# Fitting a nanobody to a DUF4279 protein

The target, a DUF4279 domain-containing protein from Paenibacillus, poses a problem of mixed chemistry. Its strands offer aliphatic and aromatic side chains, while a neighbouring loop presents glutamines, a glycine, a lysine and a phenylalanine. A single nanobody has to suit both surfaces.

Structures and changes in binding are all computed here, and none is measured.

Target sequence: MEKTSIIARFKIYADDFSIDDVSNVLQKDPSDFTIKGQQGKFTVAKETSWNIYTPMSESLDVNQQLGELLSILRPKKVQLLELKDKYQLNYLFSIIIKIKNNQTPAIYFEHDIIEFAHDIKAEFDIDLYVS

Starting nanobody: QVQLQESGGGLVQAGGSLRLSCAASGRTSSLLSMGWFRQAPGKEREFVATIIFLDDSTYYTDSVKGRFTISRDNAKNTVYLQMNSLKPDDTAVYYCAAGFALPPDVDFPSQYAYWGQGTQVTVSS

This is the structural model for those sequences.
Amino acid sequence: MEKTSIIARFKIYADDFSIDDVSNVLQKDPSDFTIKGQQGKFTVAKETSWNIYTPMSESLDVNQQLGELLSILRPKKVQLLELKDKYQLNYLFSIIIKIKNNQTPAIYFEHDIIEFAHDIKAEFDIDLYVS
Amino acid sequence: QVQLQESGGGLVQAGGSLRLSCAASGRTSSLLSMGWFRQAPGKEREFVATIIFLDDSTYYTDSVKGRFTISRDNAKNTVYLQMNSLKPDDTAVYYCAAGFALPPDVDFPSQYAYWGQGTQVTVSS
Repeated sequence: MEKTSIIARFKIYADDFSIDDVSNVLQKDPSDFTIKGQQGKFTVAKETSWNIYTPMSESLDVNQQLGELLSILRPKKVQLLELKDKYQLNYLFSIIIKIKNNQTPAIYFEHDIIEFAHDIKAEFDIDLYVS
Repeated sequence: QVQLQESGGGLVQAGGSLRLSCAASGRTSSLLSMGWFRQAPGKEREFVATIIFLDDSTYYTDSVKGRFTISRDNAKNTVYLQMNSLKPDDTAVYYCAAGFALPPDVDFPSQYAYWGQGTQVTVSS
């Protein structure tokens, strides 16, 4: 029986910035990226973005996944603030949930995540896939 | 940390069929999508098809719709491309790709962190 699973993403985006510069400053390669204006078969990329993802995990608690992102990002807070000023970047935490068999996860935000997101002016996005 | 191995390529007459396989190994639990790109001699790498692991939705480039079918076997961490009604224009090296691609960006190669070495498909007239 398939179980509910969660993946979390941290997204850095803006109209224009250097993917390589962000990777070098953060000492972290992105899981994937887009370049604004890149022509695709289905759309034109509407923004430049730099993304990292947690592994997908069978979990009923979104804070487990957010905690994994936080462990990567908290040591880099100064660099994130410097990059935001340099490029006028936007920061987004996305929570992507595949819900199975009516096993809904706990969706709440612990103080550590709230404080960090506030400090870097990040927003949250939740995508639910019910089947 | 994810390795992809393609198989199933070869030489086939126009109108024939081939089935490509891509086996994923390593830390595959983090993947959101797997798909296929192709590159013909002298051309840029072209999106062919992808499957999204969240809902099993599938996406195809227009030239292969109705002829190619992408599918997956969760138990074996393997994705397949069934290619029917093959045309000489389908001749290319076919690359398996895996990563975090989600709609509408499924056809951007930068959305795929992991790539196979490619398998040759040759369709003779």

Numbering runs sequentially along each chain, without an antibody numbering scheme. Each variant carries one binder mutation and is compared with the parent, the best design so far.

## CDR3 and the target loop

Problem: What happens to predicted binding in the F108Y variant?

Solution: It likely goes down. In the parent, F108 of CDR3 rests against target Q38, Q39, G40 and A45. The variant cannot be placed reliably, so its contacts are unknown. The added hydroxyl may lack room or a partner, but that is a guess.

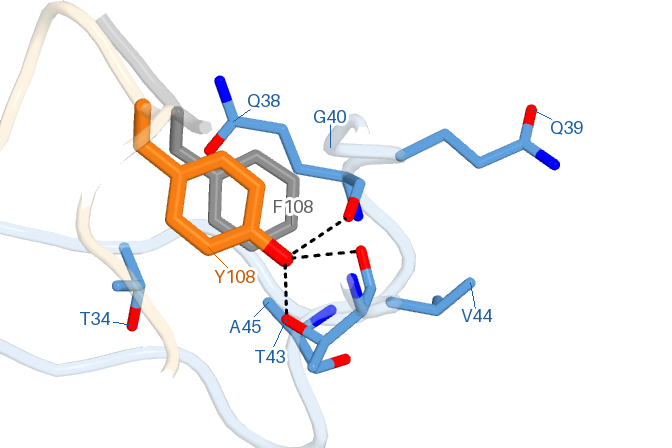
F108Y near target Q38, Q39, G40 and A45, with the old side chain gray, the new one orange and target residues blue. In every panel, a dashed line is a polar contact in that particular model; the text follows the consensus of the predictions, so the two can differ.

Problem: Is D105Y predicted to make the binder stickier to the target?

Solution: Yes, far stickier. The CDR3 aspartate only grazes target T34 and T43. Tyrosine lies against both, reaches target A45 and hydrogen-bonds to the backbone of target K46. Elsewhere, binder D55 meets target Y129 and binder T61 meets target K41, while binder S110 loses a backbone-to-backbone hydrogen bond with target F33. A broad ring with a polar tip probably suits these small, partly polar side chains. This variant becomes the parent.

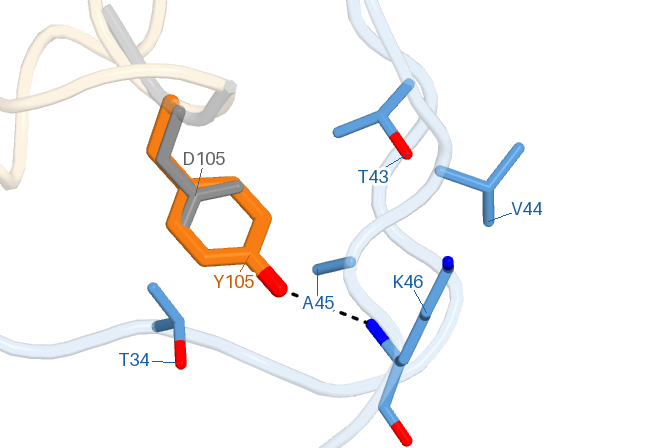
D105Y beside target T34, T43, A45 and K46.

Problem: Is S110D expected to strengthen or weaken the complex?

Solution: To weaken it. S110 in CDR3 touches target F33 and hydrogen-bonds to its backbone. Aspartate keeps the touch but loses the bond, and binder Y105 loses its bond to target K46. A plausible reason is that a hydroxyl can donate a hydrogen bond, whereas a charged carboxylate only accepts.

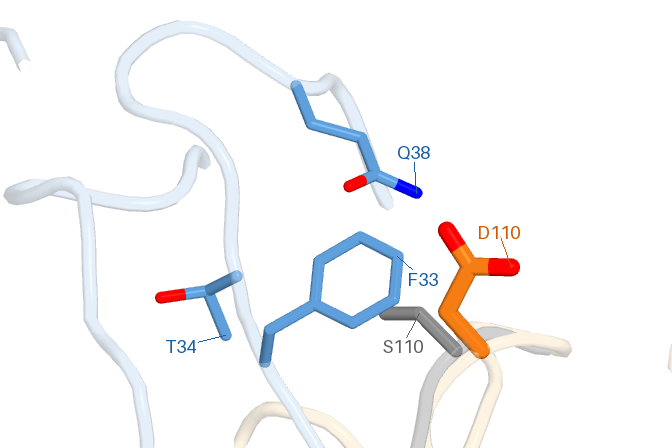
S110D beside target F33, T34 and Q38.

## The hydrophobic patch and its surroundings

Problem: Does L32F push the predicted affinity up or down?

Solution: Down. Either side chain at this CDR1 position contacts target I7 and Y53, but the neighbours shift. Binder L54 trades target I96 for contact and a backbone hydrogen bond with target K98. Binder S30 leaves target P55, and binder D55 leaves target Y129. The ring may be too bulky to fit without disturbing them.

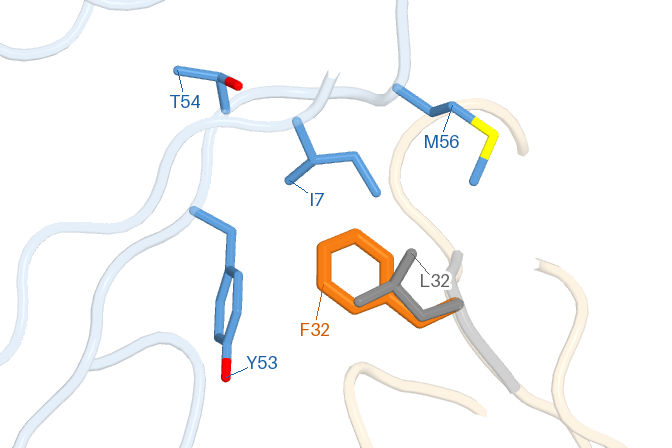
L32F beside target I7, Y53 and M56.

Problem: Is the L31V variant predicted to bind better than the parent, worse, or the same?

Solution: Better. L31 in CDR1 only brushes target M56, and valine makes no lasting target contact. Binder S30 and F100 also lose their contacts with target P55 and S31, respectively. The contacts do not explain the gain, though an effect on loop shape is possible. The new parent carries D105Y and L31V.

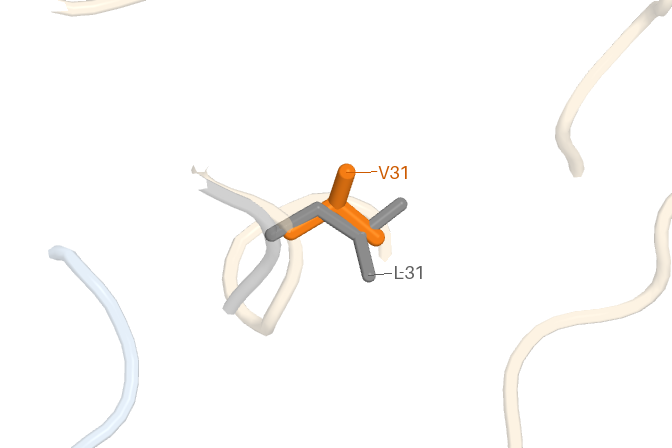
L31V, with no target residue near enough to be drawn.

Problem: How does modelled binding respond to F100R?

Solution: It likely falls sharply. F100 in CDR3 sits against target I7 and Y53. Arginine keeps only Y53, and the bond from binder Y105 to target K46 disappears. A flexible, charged side chain is probably a poor substitute for a ring on this greasy surface.

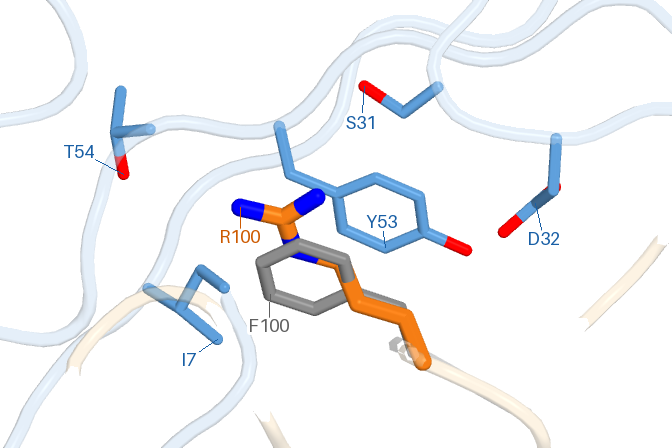
F100R beside target I7, S31 and Y53.

Problem: Should L54Q make the modelled binder stickier?

Solution: No, much less sticky. L54 in CDR2 contacts target I96 and Y129. Glutamine instead hydrogen-bonds to target S5 and the backbones of S5 and I96, and touches target I7, M56 and K98. Binder L32, D55 and F100 gain contacts too. However, backbone hydrogen bonds from binder S29 to target M56 and binder F53 to target K98 vanish, as does the salt bridge between binder R72 and target E2. The new bonds apparently cannot repay these losses and the cost of stripping water from an amide.

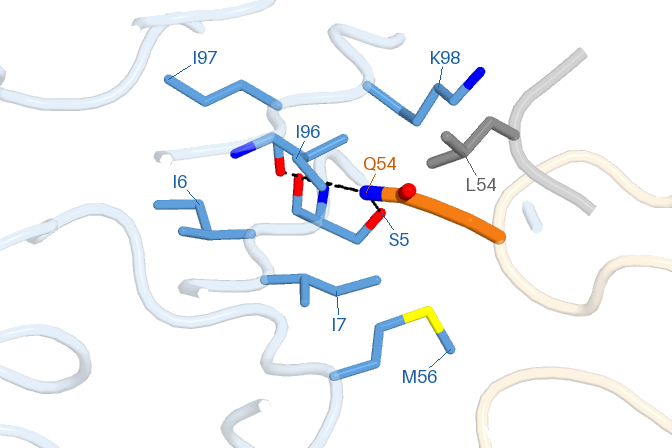
L54Q among target S5, I7, M56, I96 and K98.

Problem: Does L54F strengthen or weaken the predicted complex?

Solution: It weakens it. Phenylalanine retains target I96 and Y129, adds target I7, M56 and K98, and forms a backbone hydrogen bond to K98. These richer contacts do not account for the decline. Perhaps leucine's size and shape matter as well as its hydrophobicity.

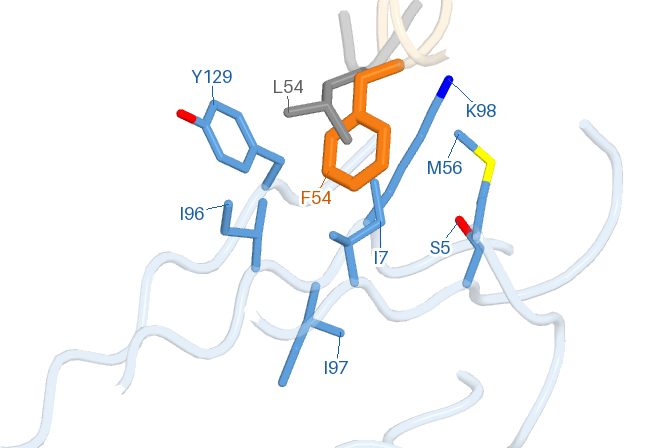
L54F among target I7, M56, I96, K98 and Y129.

Problem: In your opinion, does R27L move the computed affinity up or down?

Solution: Neither, it seems. Neither side chain at this CDR1 position holds a steady target contact, which probably explains why removing the charge matters little. Binder F100 regains target S31, while binder Y59 loses target F42. The parent keeps R27.

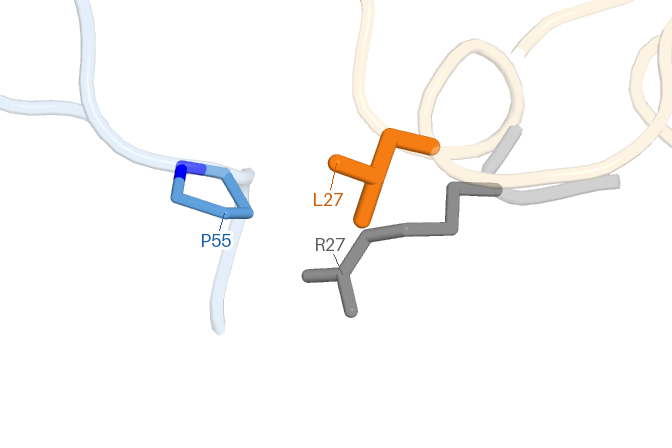
R27L near target P55.

Problem: Is predicted binding better, worse or the same with L32I?

Solution: Better. In this parent, L32 contacts target I7. Isoleucine keeps that contact and adds target M56, although binder Y59 loses target F42. Moving the branch toward the backbone seems to improve the hydrophobic fit without adding phenylalanine's bulk. L32I joins D105Y and L31V in the parent.

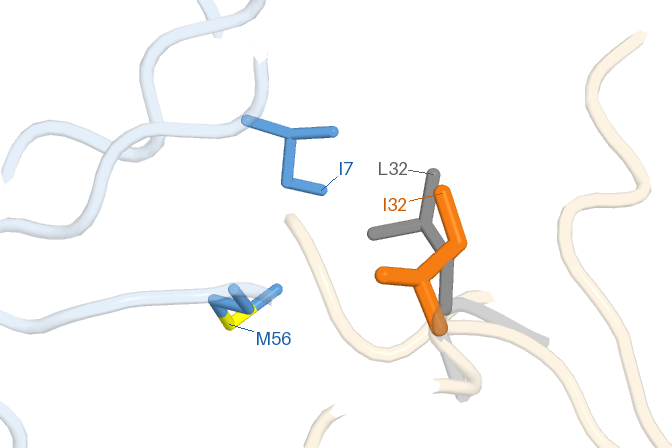
L32I beside target I7 and M56.

## The CDR3 and CDR2 contact surfaces

Problem: What is expected to happen to binding in the F108I variant?

Solution: It likely drops steeply. Where phenylalanine covers target Q38, Q39, G40 and A45, isoleucine reaches only Q38. Binder Y59 returns to target F42, without rescuing the variant. Taken with F108Y, this suggests that the loop prefers a flat ring with a nonpolar tip.

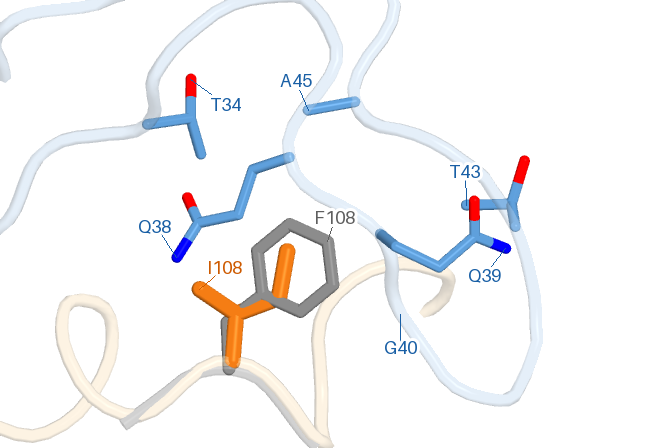
F108I beside target Q38, Q39, G40 and A45.

Problem: Is the binder predicted to be stickier with L54Y?

Solution: No, far less sticky. L54 now contacts target Y129. Tyrosine adds target I96 and K98, with a backbone hydrogen bond to K98, but binder I32 loses target I7 and M56, and binder D55 loses target Y129. The ring may dislodge its neighbours. Across the substitutions here, both bulk and polarity appear costly.

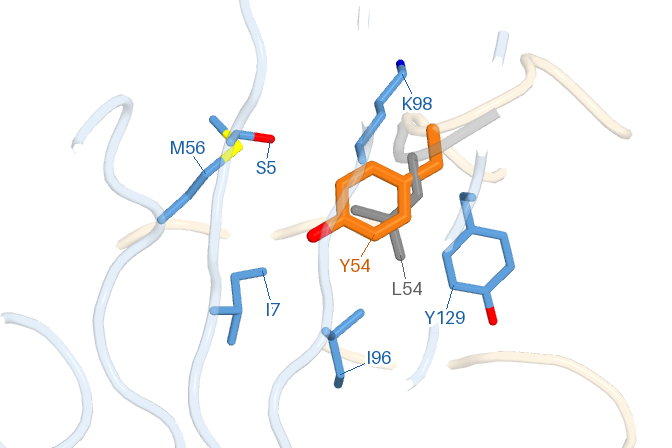
L54Y among target I96, K98 and Y129.

Problem: Would D107K strengthen or weaken the modelled complex?

Solution: It would weaken it greatly. D107 in CDR3 nestles against target G40, K41 and F42 and hydrogen-bonds to the K41 backbone. No trustworthy binding arrangement emerges for lysine, so any explanation is tentative. It cannot accept a hydrogen bond as aspartate does, and its charge may repel target K41.

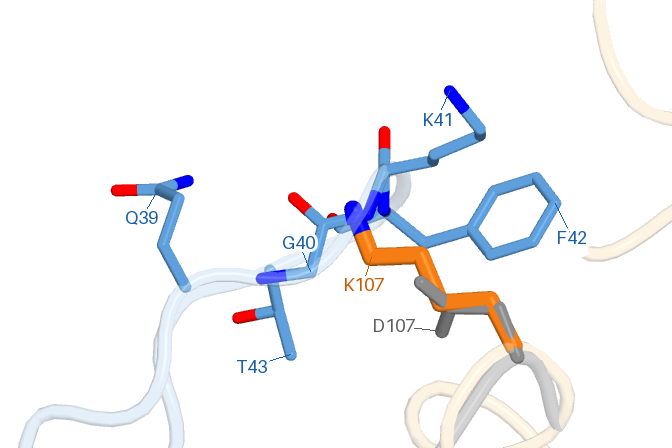
D107K, laid onto the parent's pose, beside target G40, K41 and F42.

Problem: Which way does D107A push the predicted affinity?

Solution: Down. Alanine still touches target K41 and F42, but loses target G40 and the hydrogen bond to the K41 backbone. Binder Y59 regains target F42. Since a neutral replacement also suffers, aspartate's hydrogen bond probably contributes in its own right.

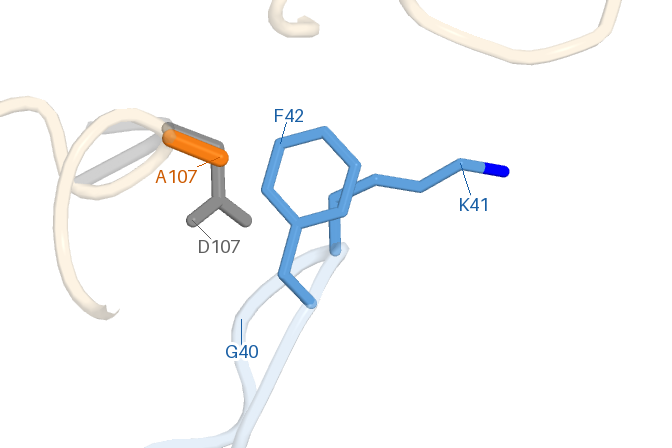
D107A beside target G40, K41 and F42.

## Around the target strands

Problem: Compared with the parent, is S30W predicted to be better, worse or the same?

Solution: About the same. Serine in CDR1 skims target P55, while tryptophan lies against target T54 and P55. Extra contact at this margin may be too exposed to help. The parent keeps S30.

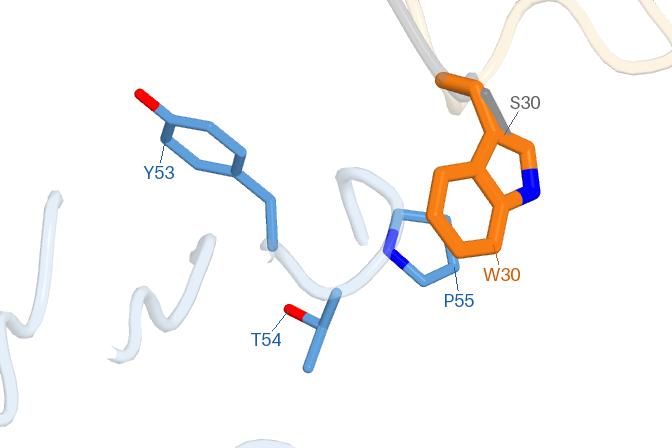
S30W beside target Y53, T54 and P55.

Problem: What does L102M do to computed binding?

Solution: It likely stays put. Leucine in CDR3 has only glancing contact with target I96 and Y129, and methionine only with Y129. Swapping loosely engaged hydrophobic side chains presumably changes little, and the parent keeps L102.

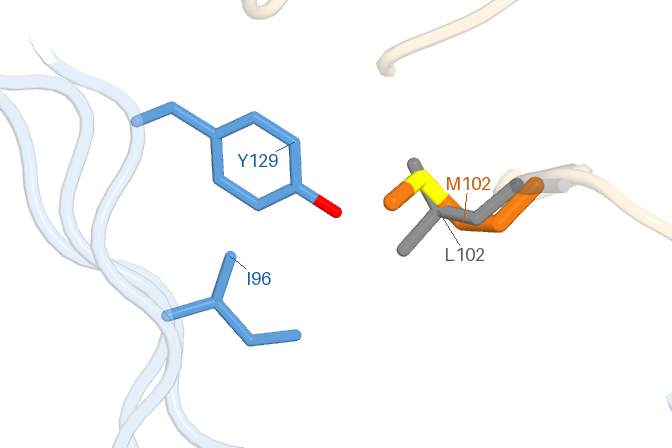
L102M near target I96 and Y129.

Problem: Is D55G expected to give a stickier binder?

Solution: No, a less sticky one. D55 in CDR2 leans on target Y129, whereas glycine makes no persistent target contact. The lost contact may be responsible, as may the flexibility that glycine adds to the loop.

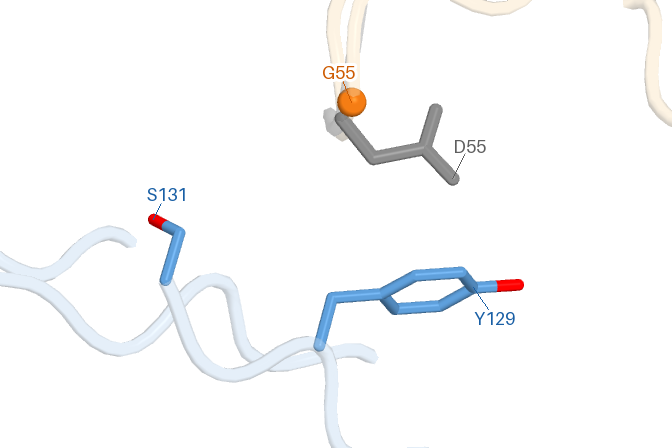
D55G near target Y129 and S131.

Problem: Does I32E strengthen or weaken the complex in the prediction?

Solution: It weakens it severely. Isoleucine contacts target I7 and M56, but glutamate keeps only I7, while binder Y59 regains target F42. Placing a carboxylate against hydrocarbon probably sacrifices hydration with no partner to compensate.

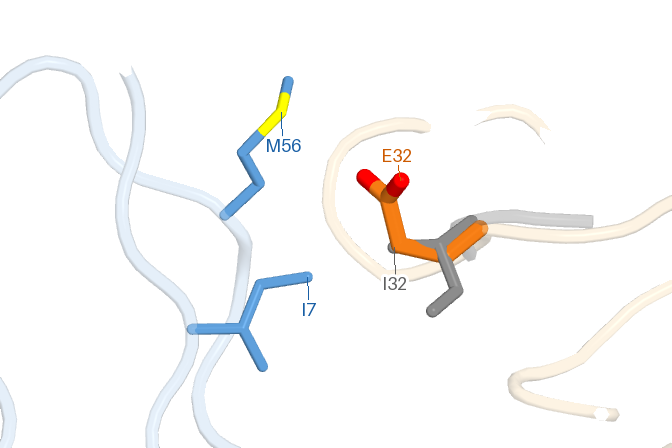
I32E beside target I7 and M56.

## What this target wants

The best design combines L31V, L32I and D105Y. It is predicted to bind far better than the starting nanobody, with a confidently modelled interface.

Final sequence: QVQLQESGGGLVQAGGSLRLSCAASGRTSSVISMGWFRQAPGKEREFVATIIFLDDSTYYTDSVKGRFTISRDNAKNTVYLQMNSLKPDDTAVYYCAAGFALPPYVDFPSQYAYWGQGTQVTVSS

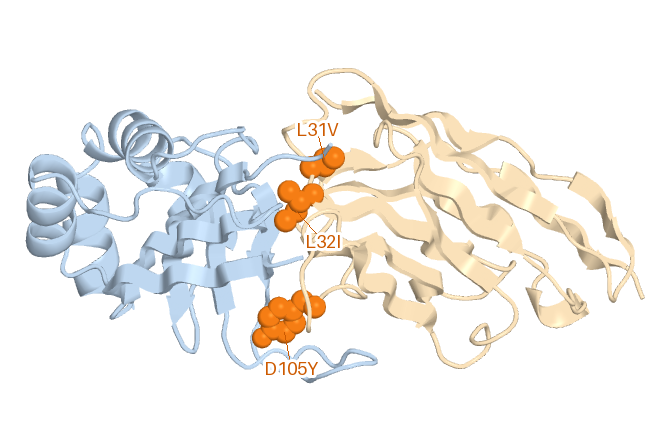
The final complex, with the target pale blue, the binder pale orange and the side chains that differ from the start as orange spheres.

Along the target loop, the predictions favor CDR3 side chains with distinct jobs. Binder Y105, the source of the largest gain, covers target T34, T43 and A45. Binder D107 accepts a hydrogen bond from the target K41 backbone, and binder F108 lays a plain ring across target Q38 to G40. Nearby, the small hydroxyl-bearing binder S110 bonds to the target F33 backbone.

Around the strands, they favor closely fitted hydrophobic groups: binder I32 against target I7 and M56, binder F100 against target I7 and Y53, and binder L54 against target Y129, with binder D55 alongside. Valine is preferred to leucine at binder position 31 for reasons that remain unclear, while positions 27, 30 and 102 tolerate the changes tried.

The predictions argue against charge at binder positions 32, 100 and 110, aromatic bulk at 32 and 54, a polar amide at 54, and giving up D55, D107 or F108. Additional contacts alone are a poor guide to predicted binding, especially when neighbouring contacts are lost in exchange.